The target is a histidine kinase from Cyanobacteriota, possibly a single domain of it: MNNFKNFDICLEEPCLENYSDPPEDPLKELSEFEMGIRKFCFDCNRQVSIEIGDERLRVFLDPDICMLLEDRLPEQIGELSQGKSIEIEFTESCWLIIKLVPLADKISCTLKEFGYSSTKKHFDLDKAQAVEVLRRFLNELIQLAVEQGYITQEDKEQFLSPASPAEAQPTGVPQGSGV

The starting antibody Fv, with VH and VL each numbered sequentially, was: VH: QVQLVQSGAEVKKPGSSVKVSCKASGGTSTDYSLSWVRQAPGQGLEWMGWIFLNDGDTNYAQKFQGRVIITADESSNTAYMELNSLKSEDTAVYYCAKHLYIEDDGERPSQVYPLDIWGQGTMVTVSS VL: DIVLTQTPLSLPVSLGDQASISCRSSQSLLYGYTGSRLHWYLQKPGQSPKLLIYKVSDRASGVPDRFSGSGSGTDFTLKISRVEAEDLGVYFCSQSTVKMLHTFGAGTKLELK

In silico complex, binder last:
Amino acid sequence: MNNFKNFDICLEEPCLENYSDPPEDPLKELSEFEMGIRKFCFDCNRQVSIEIGDERLRVFLDPDICMLLEDRLPEQIGELSQGKSIEIEFTESCWLIIKLVPLADKISCTLKEFGYSSTKKHFDLDKAQAVEVLRRFLNELIQLAVEQGYITQEDKEQFLSPASPAEAQPTGVPQGSGV
Amino acid sequence: QVQLVQSGAEVKKPGSSVKVSCKASGGTSTDYSLSWVRQAPGQGLEWMGWIFLNDGDTNYAQKFQGRVIITADESSNTAYMELNSLKSEDTAVYYCAKHLYIEDDGERPSQVYPLDIWGQGTMVTVSS
Amino acid sequence: DIVLTQTPLSLPVSLGDQASISCRSSQSLLYGYTGSRLHWYLQKPGQSPKLLIYKVSDRASGVPDRFSGSGSGTDFTLKISRVEAEDLGVYFCSQSTVKMLHTFGAGTKLELK
């Protein structure tokens, strides 16, 4: 018998009609891939639905997806599957934090929301299901970005590789530098 | 309707600490947040940090990180700001101010927190 | 870091004049998915600041309609259609973030000629 709560995260459809240009990059610090992901997030004011137990949340894709690139959600998914804690944070339109702490076959989930007051809720999630949901969300998001021409298929394959279960067994020995 | 009443003026020596209180009254809920803002004589406003009274969560301006401690007593609806290692340039009026929570209902809903209700201010003078 | 630059720093007026105060941000406040979190405060002599305008153009409760805010991106303006004696003091623009971080302009003193 499990007492695990539902966990799901999905890209919303349909896309909103409004468009935003991504912030300019006057110092040319972002790669074509990074700009492609940012344009993908901004062009349709894309939204994400999040379900955790009885909580239903909706947020915009925003700098948190850039945190995906900077803080590397694929690597975090790998870390979560290996028993390391992660945090998913949304900061563009509203502020919320999802902390995932694995313990054996479960994840202790803390949802922190900031609004009129600060609230914190706790949920027990099935670890395998939560990892699969996060992988599916990431795959669906990046697949759509490829299909709509924001990034290439090669970009997708390289970006997603750290989330793969088979690729999560580092030797601890430094590999040769990628040039 | 909500009123913020601060503790009285203080005179401090360099290197000491000050703790200013801010009591909220006149509302029906303890679920709100406050910022602390200071104003040196003849100068502008400088944001220091915020607190949520219900759970004590805080965030500090980088300039004050490590010197400021903001706390709350939810049962008395009182927030406190403690500033350590005082210097003469810390001479200022210290304000607490309540966030007005606004959820924008436009095409892209977002959270906006202007400071709508301010305490009367507490003068802190740091002199040798 | 965002810097807000107000002009003018001092604005002498006669009662009944129209007044206009500018606030320029060092970075566009249109970045991201949300509108500008740009606010205006009035601090009368010997008093605490008081919220006038939030989100560029929305008047706070009890603020007369002679106060109006406008602008977008980096350039914002507060206008007073007919200055009254009670409007004298220092006006601050401010911006906030979704994490409730605040930045203030240096202020504009509205004073009698």
């Amino acid at each position: 018998m499990n007492n695990f709560k539902n966990f799901d995260i999905c890209l919303e459809e349909p896309c909103l009609e409004n468009y935003s240009d991504p912030p300019e990059d006057p110092l040319k610090e972002l790669s074509e891939f990074e700009m492609g992901i940012r344009k993908f997030c901004f062009d349709c004011n894309r939204q994400v639905s999040i379900e955790i137990g009885d909580e239903r949340l909706r947020v915009f894709l925003d700098p948190d997806i850039c945190m995906l690139l900077e803080d590397r959600l694929p690597e975090q998914i790998g870390e979560l599957s290996q028993g390391k804690s992660i945090e998913i944070e949304f900061t563009e339109s509203c502020w919320l934090i999802i902390k995932l702490v694995p313990l054996a076959d479960k994840i202790s989930c803390t949802l922190k929301e900031f609004g009129y007051s600060s609230t914190k809720k706790h949920f027990d999630l099935d670890k395998a299901q939560a990892v699969e949901v996060l992988r599916r969300f990431l795959n669906e998001l990046i697949q759509l970005a490829v299909e709509q021409g924001y990034i290439t298929q090669e970009d997708k394959e390289q970006f997603l590789s750290p989330a793969s279960p088979a690729e999560a067994q580092p030797t601890g020995v430094p590999q040769g530098s990628g040039v | 309707q909500v009123q913020l009443v601060q503790s009285g003026a203080e005179v401090k020596k360099p290197g000491s600490s000050v703790k200013v209180s801010c009591k909220a009254s006149g509302g029906t809920s303890t679920d709100y947040s406050l910022s602390w803002v200071r104003q040196a004589p003849g100068q502008g406003l400088e944001w220091m940090g915020w607190i949520f009274l219900n759970d004590g969560d805080t965030n500090y301006a980088q300039k004050f990180q490590g010197r400021v401690i903001i706390t709350a007593d939810e049962s008395s609806n009182t927030a406190y700001m403690e500033l350590n290692s005082l210097k003469s340039e810390d001479t200022a009026v210290y304000y607490c101010a309540k966030h007005l929570y606004i959820e924008d209902d436009g095409e892209r809903p977002s959270q906006v927190y202007p400071l709508d209700i301010w305490g009367q201010g507490t003068m802190v003078t740091v002199s040798s | 870091d965002i810097v807000l630059t107000q002009t003018p720093l001092s604005l002498p007026v006669s009662l009944g004049d129209q007044a206009s105060i500018s606030c320029r941000s060092s970075q566009s406040l249109l970045y991201g998915y949300t509108g500008s979190r740009l606010h205006w405060y009035l601090q009368k002599p010997g008093q605490s600041p008081k919220l006038l305008i939030y989100k560029v153009s929305d008047r706070a409760s009890g603020v007369p309609d002679r106060f109006s805010g406008s602008g977008s991106g980096t350039d914002f303006t507060l206008k007073i259609s007919r200055v009254e004696a009670e409007d004298l003091g220092v006006y601050f623009c401010s911006q906030s973030t979704v994490k409730m971080l605040h930045t203030f302009g240096a202020g504009t003193k509205l004073e009698l000629k």

Nothing here was measured; every structure and outcome is a prediction.

The first trial was VH Phe52→Tyr/Gln111→Asp. Phe52 lay against the target's Phe114, Ser117 and Ser118, while Gln111 hydrogen-bonded to the backbone of target Ser93 and Phe114. The predicted effect was strongly negative. No reliable pose emerged, leaving the cause unclear.

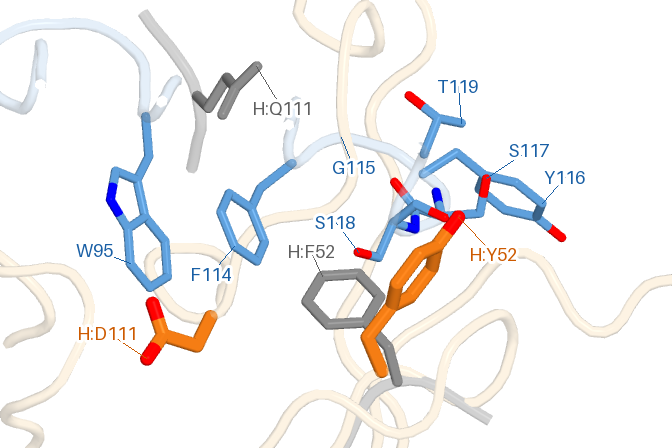
VH Phe52→Tyr/Gln111→Asp, overlaid on the earlier pose near target Trp95 and Phe114 to Thr119, with old side chains gray, new ones orange and target residues blue. Throughout, dashed lines are the polar contacts of just the one model drawn; the text counts only contacts that most of the models share.

The second trial combined VH Phe52→Tyr/Asn54→Arg/Arg108→Gln with VL Arg37→Leu. Besides Phe52's packing, this involved Asn54's hydrogen bond to the target's Ser118 backbone, Arg108's hold on target Asn45 and Phe60, and Arg37's marginal contact with target Glu92. These swaps were predicted to weaken binding greatly. Again the model found no dependable pose, and blame could not be apportioned.

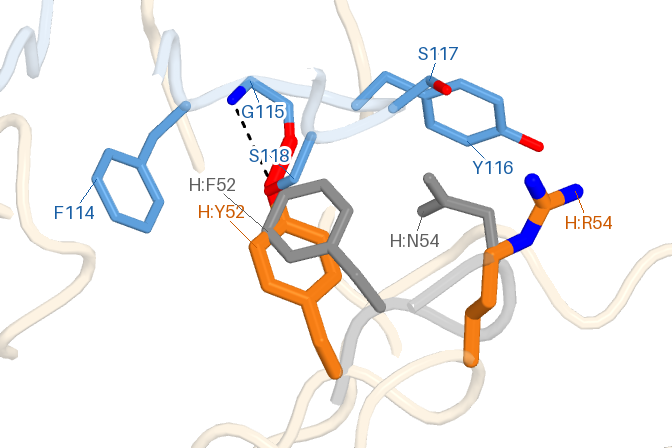
VH Phe52→Tyr/Asn54→Arg beside target Phe114 to Ser118.

Next came VH Asp57→Glu with VL Gly35→Tyr. Asp57, in CDR-H2, formed a salt bridge with target Lys112 and a hydrogen bond with Ser118; Gly35 had no regular partner. The pair was predicted to boost binding and became the best design so far. Glu57 kept the bridge and traded the hydrogen bond for packing on target Phe114, plausibly thanks to its extra methylene. Tyr35 made no lasting contact, though it may have acted indirectly.

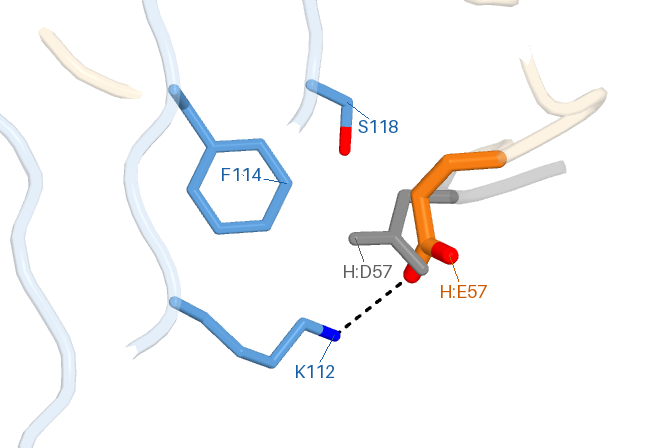
VH Asp57→Glu with target Lys112, Phe114 and Ser118.

Trial 4 made VH Ser110→Thr and VL Thr34→Ala, where the serine grazed target Ser93 and the threonine rested on target Tyr19. Predicted binding was essentially unchanged, and neither swap was kept. Thr110 packed on Ser93 and hydrogen-bonded to its backbone, while Ala34 lost contact, so gain and loss may have cancelled.

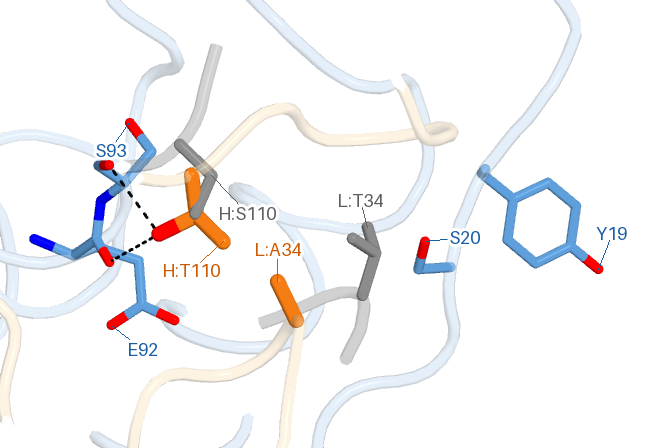
VH Ser110→Thr and VL Thr34→Ala near target Tyr19, Glu92 and Ser93.

In trial 5, VH Tyr32→Phe/Tyr101→His altered two rings near target Tyr116: Tyr32 brushed it, and Tyr101 packed against it and Gly115. The predicted effect was negative. Both new rings packed there, but VH Gln111 lost its backbone bond to target Ser93. The smaller, more polar histidine may have covered this patch less well.

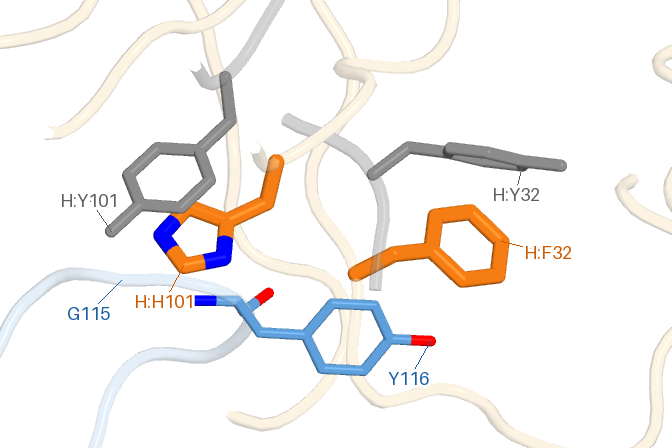
VH Tyr32→Phe/Tyr101→His with target Gly115 and Tyr116.

VH Asp55→Val and VL Thr34→Glu followed, replacing a hydrogen-bond partner of target Ser118 and the contact with target Tyr19. Together they were predicted to diminish binding. Val55 lay against the target's Phe114, Ser118 and Thr119, and Glu34 found no steady partner. Nonpolar packing apparently did not repay what was lost.

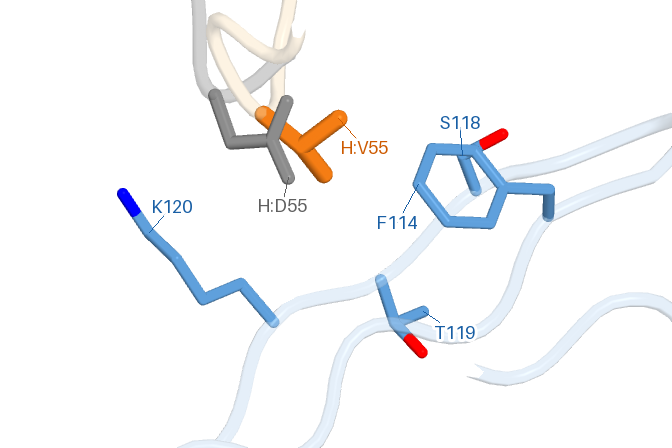
VH Asp55→Val near target Phe114, Ser118 and Thr119, with the old binder overlaid on the new pose.

Trial 7 joined VH Phe52→Trp/Arg108→Leu to VL Gln27→Tyr/Gly32→Arg. Phe52 still lay on target Phe114, Ser117 and Ser118; Arg108 packed on target Tyr19 and Phe60 and hydrogen-bonded to Asn45 and the Asp62 backbone. Gln27 was free, and Gly32 skimmed target Pro63. The set was predicted to weaken binding. In a shifted pose, Trp52 reached target Tyr116 and Arg32 settled against Phe42, Asn45 and Phe60, but Leu108 kept only Phe60 and VH Glu57 lost its salt bridge. The polar losses may have outweighed the new contacts.

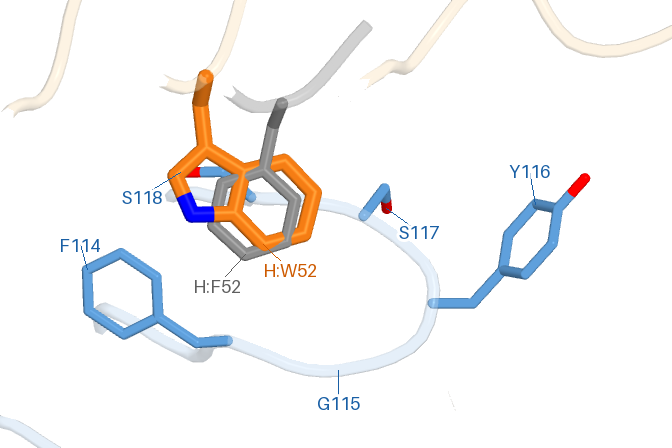
VH Phe52→Trp against target Phe114 to Ser118.

Trial 8 paired VH Pro109→Ser, at a residue resting on target Phe60, with VL Gly32→Tyr, at the edge of target Pro63. Its predicted effect was negative. Tyr32 packed on the target's Phe60, Leu61 and Glu92, but Ser109 left Phe60 and VL Arg37 lost a hydrogen bond to the Glu92 backbone. Proline's rigidity and glycine's freedom may each have helped shape their loops.

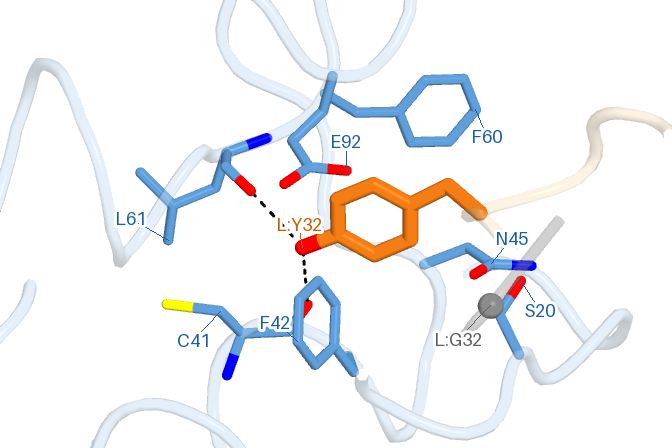
VL Gly32→Tyr near target Phe60, Leu61 and Glu92, with the old binder overlaid on the new pose.

Trial 9 reworked CDR-H3 with VH Tyr101→Phe/Glu107→Gln/Ser110→Thr/Tyr113→Trp. Tyr101 packed on target Gly115 and Tyr116; the others only grazed the target, near Phe60, Ser93 and Phe114 respectively. The combination was predicted to strengthen binding and became the best design so far. Phe101 kept the packing without a hydroxyl, and the other three stayed peripheral. The pose moved, however, bringing VH Phe52 onto target Tyr116 and letting VH Glu103 hydrogen-bond to it, while VH Gln111 lost its bond to target Ser93. Better enclosure of Tyr116 may explain the gain, though no single swap can be credited.

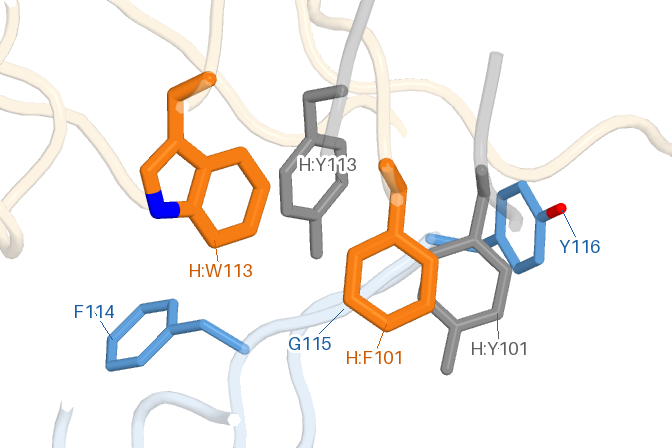
VH Tyr101→Phe/Tyr113→Trp beside target Phe114, Gly115 and Tyr116.

VH Arg108→Lys/Thr110→Val came next. Arg108 now hydrogen-bonded to target Asn45, packed on Phe60 and formed a salt bridge with Asp62; Thr110 brushed target Glu92. These swaps were predicted to diminish binding sharply. Lys108 retained Asn45 and Phe60 but not the bridge, Val110 stayed marginal, and the shifted pose took VH Phe52 off target Tyr116. Arginine's broad guanidinium may link these partners as lysine cannot, although the valine could share the blame.

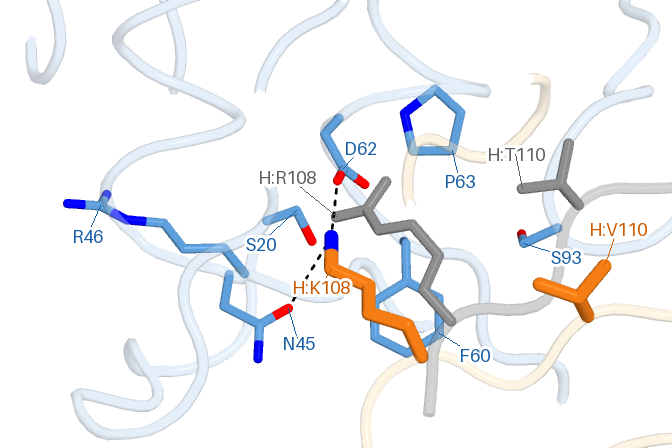
VH Arg108→Lys/Thr110→Val near target Asn45, Phe60, Asp62 and Ser93.

Trial 11 tested VH Phe52→Tyr with VL Gly32→Ser. Phe52 packed on target Phe114 and Tyr116 to Ser118, and Gly32's backbone hydrogen-bonded to target Arg38. The predicted effect was negative. Tyr52 gained a bond to the target's Gly115 backbone, but both it and VH Glu103 left Tyr116, and Ser32 lost Arg38. Either site may have little room for added atoms.

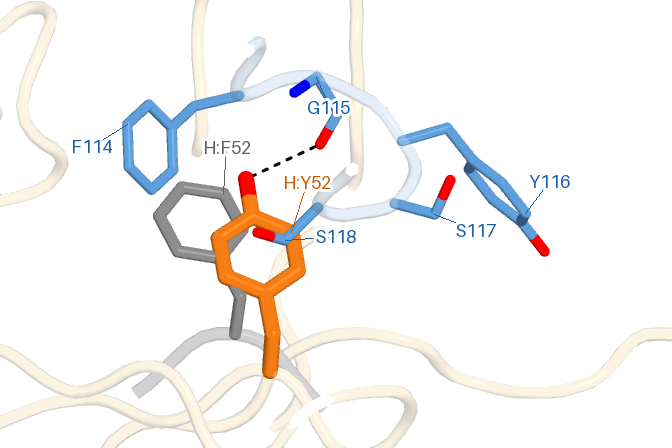
VH Phe52→Tyr against target Phe114 to Ser118.

In trial 12, VH Asn54→Met/Thr110→Val accompanied VL Leu30→Ser/Tyr33→Leu. Asn54 hydrogen-bonded to the target's Ser118 backbone, Thr110 brushed target Glu92, and Leu30 lay on target Pro26. Tyr33 packed on Glu92 and bound target Arg38 through its backbone. Binding was predicted to weaken greatly. The pose shifted: Met54 kept only packing on Ser118, Ser30 lost contact, and Leu33 and Val110 scarcely reached the target. Loosening CDR-H2 and CDR-L1 together was probably costly.

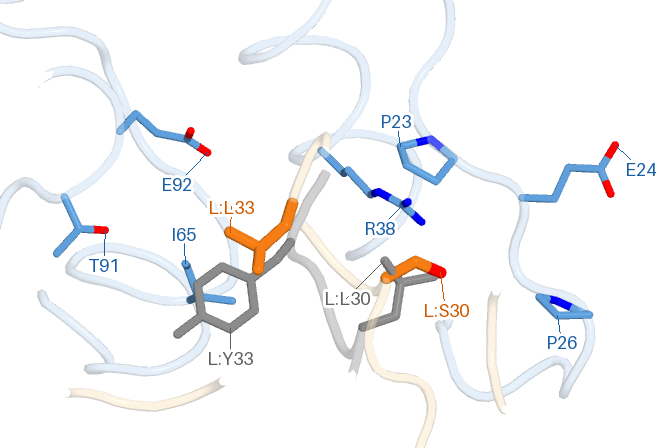
VL Leu30→Ser/Tyr33→Leu near target Pro26, Arg38 and Glu92.

Trial 13, VH Leu53→Met/Trp113→Tyr, changed a leucine with no stable target contact and a tryptophan that skimmed target Phe114 and Gly115. It was predicted to diminish binding. Met53 remained free and Tyr113 grazed target Trp95, so their own contacts explain little. However, VH Phe52 and Glu103 slipped off target Tyr116, suggesting that tryptophan's bulk may support the pose indirectly.

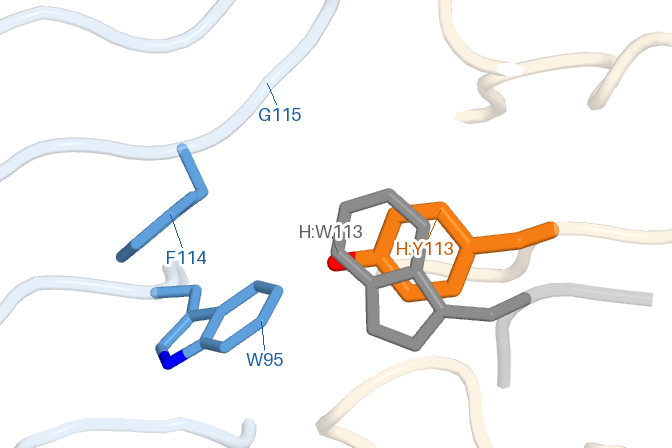
VH Trp113→Tyr near target Trp95, Phe114 and Gly115.

Trial 14 made VH Arg108→Leu/Thr110→His and VL Tyr33→Gln/Lys99→Val. On the target, Arg108 held Asn45, Phe60 and Asp62, Thr110 bordered Glu92, Tyr33 engaged Arg38 and Glu92, and Lys99 paired with Glu89 while lying on Trp95. The predicted effect was negative. As the pose moved, Leu108 lost contact, His110 stayed peripheral and Gln33 turned to target Asn18 and Tyr19. Val99 still packed on Trp95, but the loss of the salt bridges likely mattered.

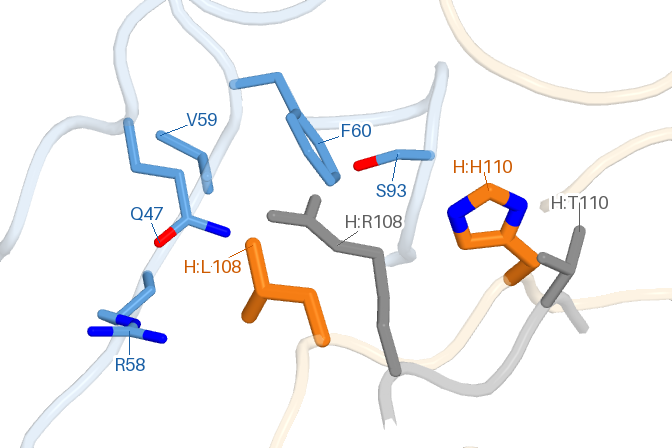
VH Arg108→Leu/Thr110→His near target Phe60 and Ser93, with the old binder overlaid on the new pose.

Trial 15 combined VH Ser29→His/Asp31→Asn/Glu57→Phe with VL Thr34→Ser. Ser29 was free, Asp31 packed on target Tyr116 and Ser117, and Glu57 paired with target Lys112. Thr34 now lay on target Phe42 and hydrogen-bonded to Glu92. The swaps were predicted to weaken binding. In a shifted pose, His29 reached Tyr116, Phe57 packed on target Phe114 and VH Asp55 took over Lys112, but Asn31 loosened and Ser34 lost its partners. The added rings apparently could not compensate.

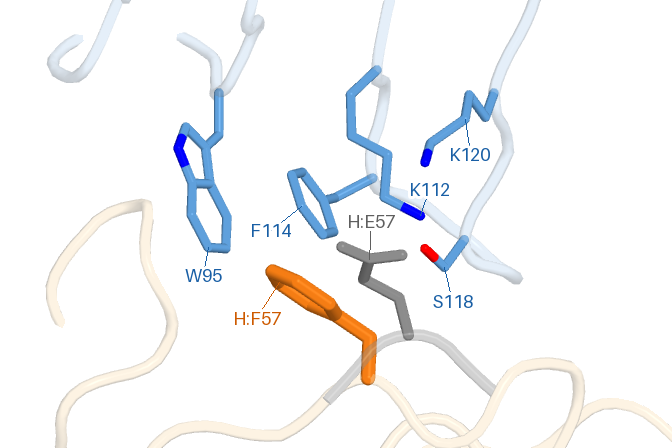
VH Glu57→Phe near target Lys112, Phe114 and Ser118.

The best design overall came from trial 9, carrying VH Asp57→Glu/Tyr101→Phe/Glu107→Gln/Ser110→Thr/Tyr113→Trp and VL Gly35→Tyr. Its interface was confidently modelled, and it was predicted to bind far more strongly than the start.

Its sequence was: VH: QVQLVQSGAEVKKPGSSVKVSCKASGGTSTDYSLSWVRQAPGQGLEWMGWIFLNDGETNYAQKFQGRVIITADESSNTAYMELNSLKSEDTAVYYCAKHLFIEDDGQRPTQVWPLDIWGQGTMVTVSS VL: DIVLTQTPLSLPVSLGDQASISCRSSQSLLYGYTYSRLHWYLQKPGQSPKLLIYKVSDRASGVPDRFSGSGSGTDFTLKISRVEAEDLGVYFCSQSTVKMLHTFGAGTKLELK

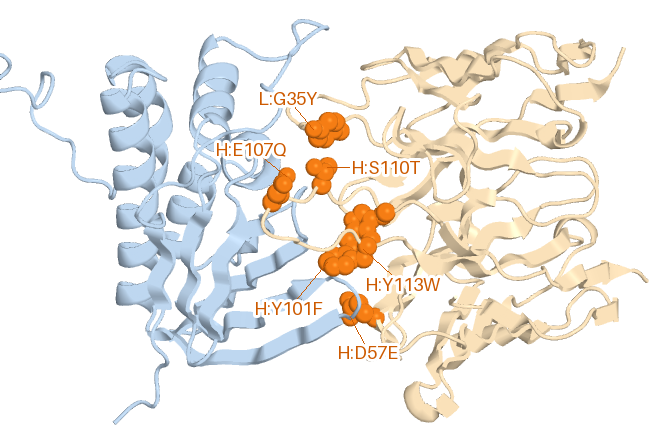
The final complex, with the target pale blue, the binder pale orange and side chains that differ from the start as orange spheres.

The predictions favor enclosing the target's Phe114 to Ser118 stretch with phenylalanines at VH 52 and 101 and hydrogen-bonding side chains at VH Asn54, Asp55 and Glu103, supported by VH Asp31 and perhaps Trp113. They favor complementary charges: VH Glu57 for target Lys112, VH Arg108 for target Asp62 and VL Lys99 for target Glu89. Nonpolar packing comes from VH Pro109 on target Phe60, and from VH Trp50 and VL Met100 on target Trp95. In CDR-L1, they favor keeping VL Leu30, Gly32, Tyr33 and Thr34 against the target's Pro26, Arg38, Phe42 and Glu92.

Although these swaps were never tested singly, the predictions argue against enlarging VH Phe52, replacing VH Arg108, giving VL Gly32 a side chain, or trading salt bridges and hydrogen bonds for nonpolar contact alone.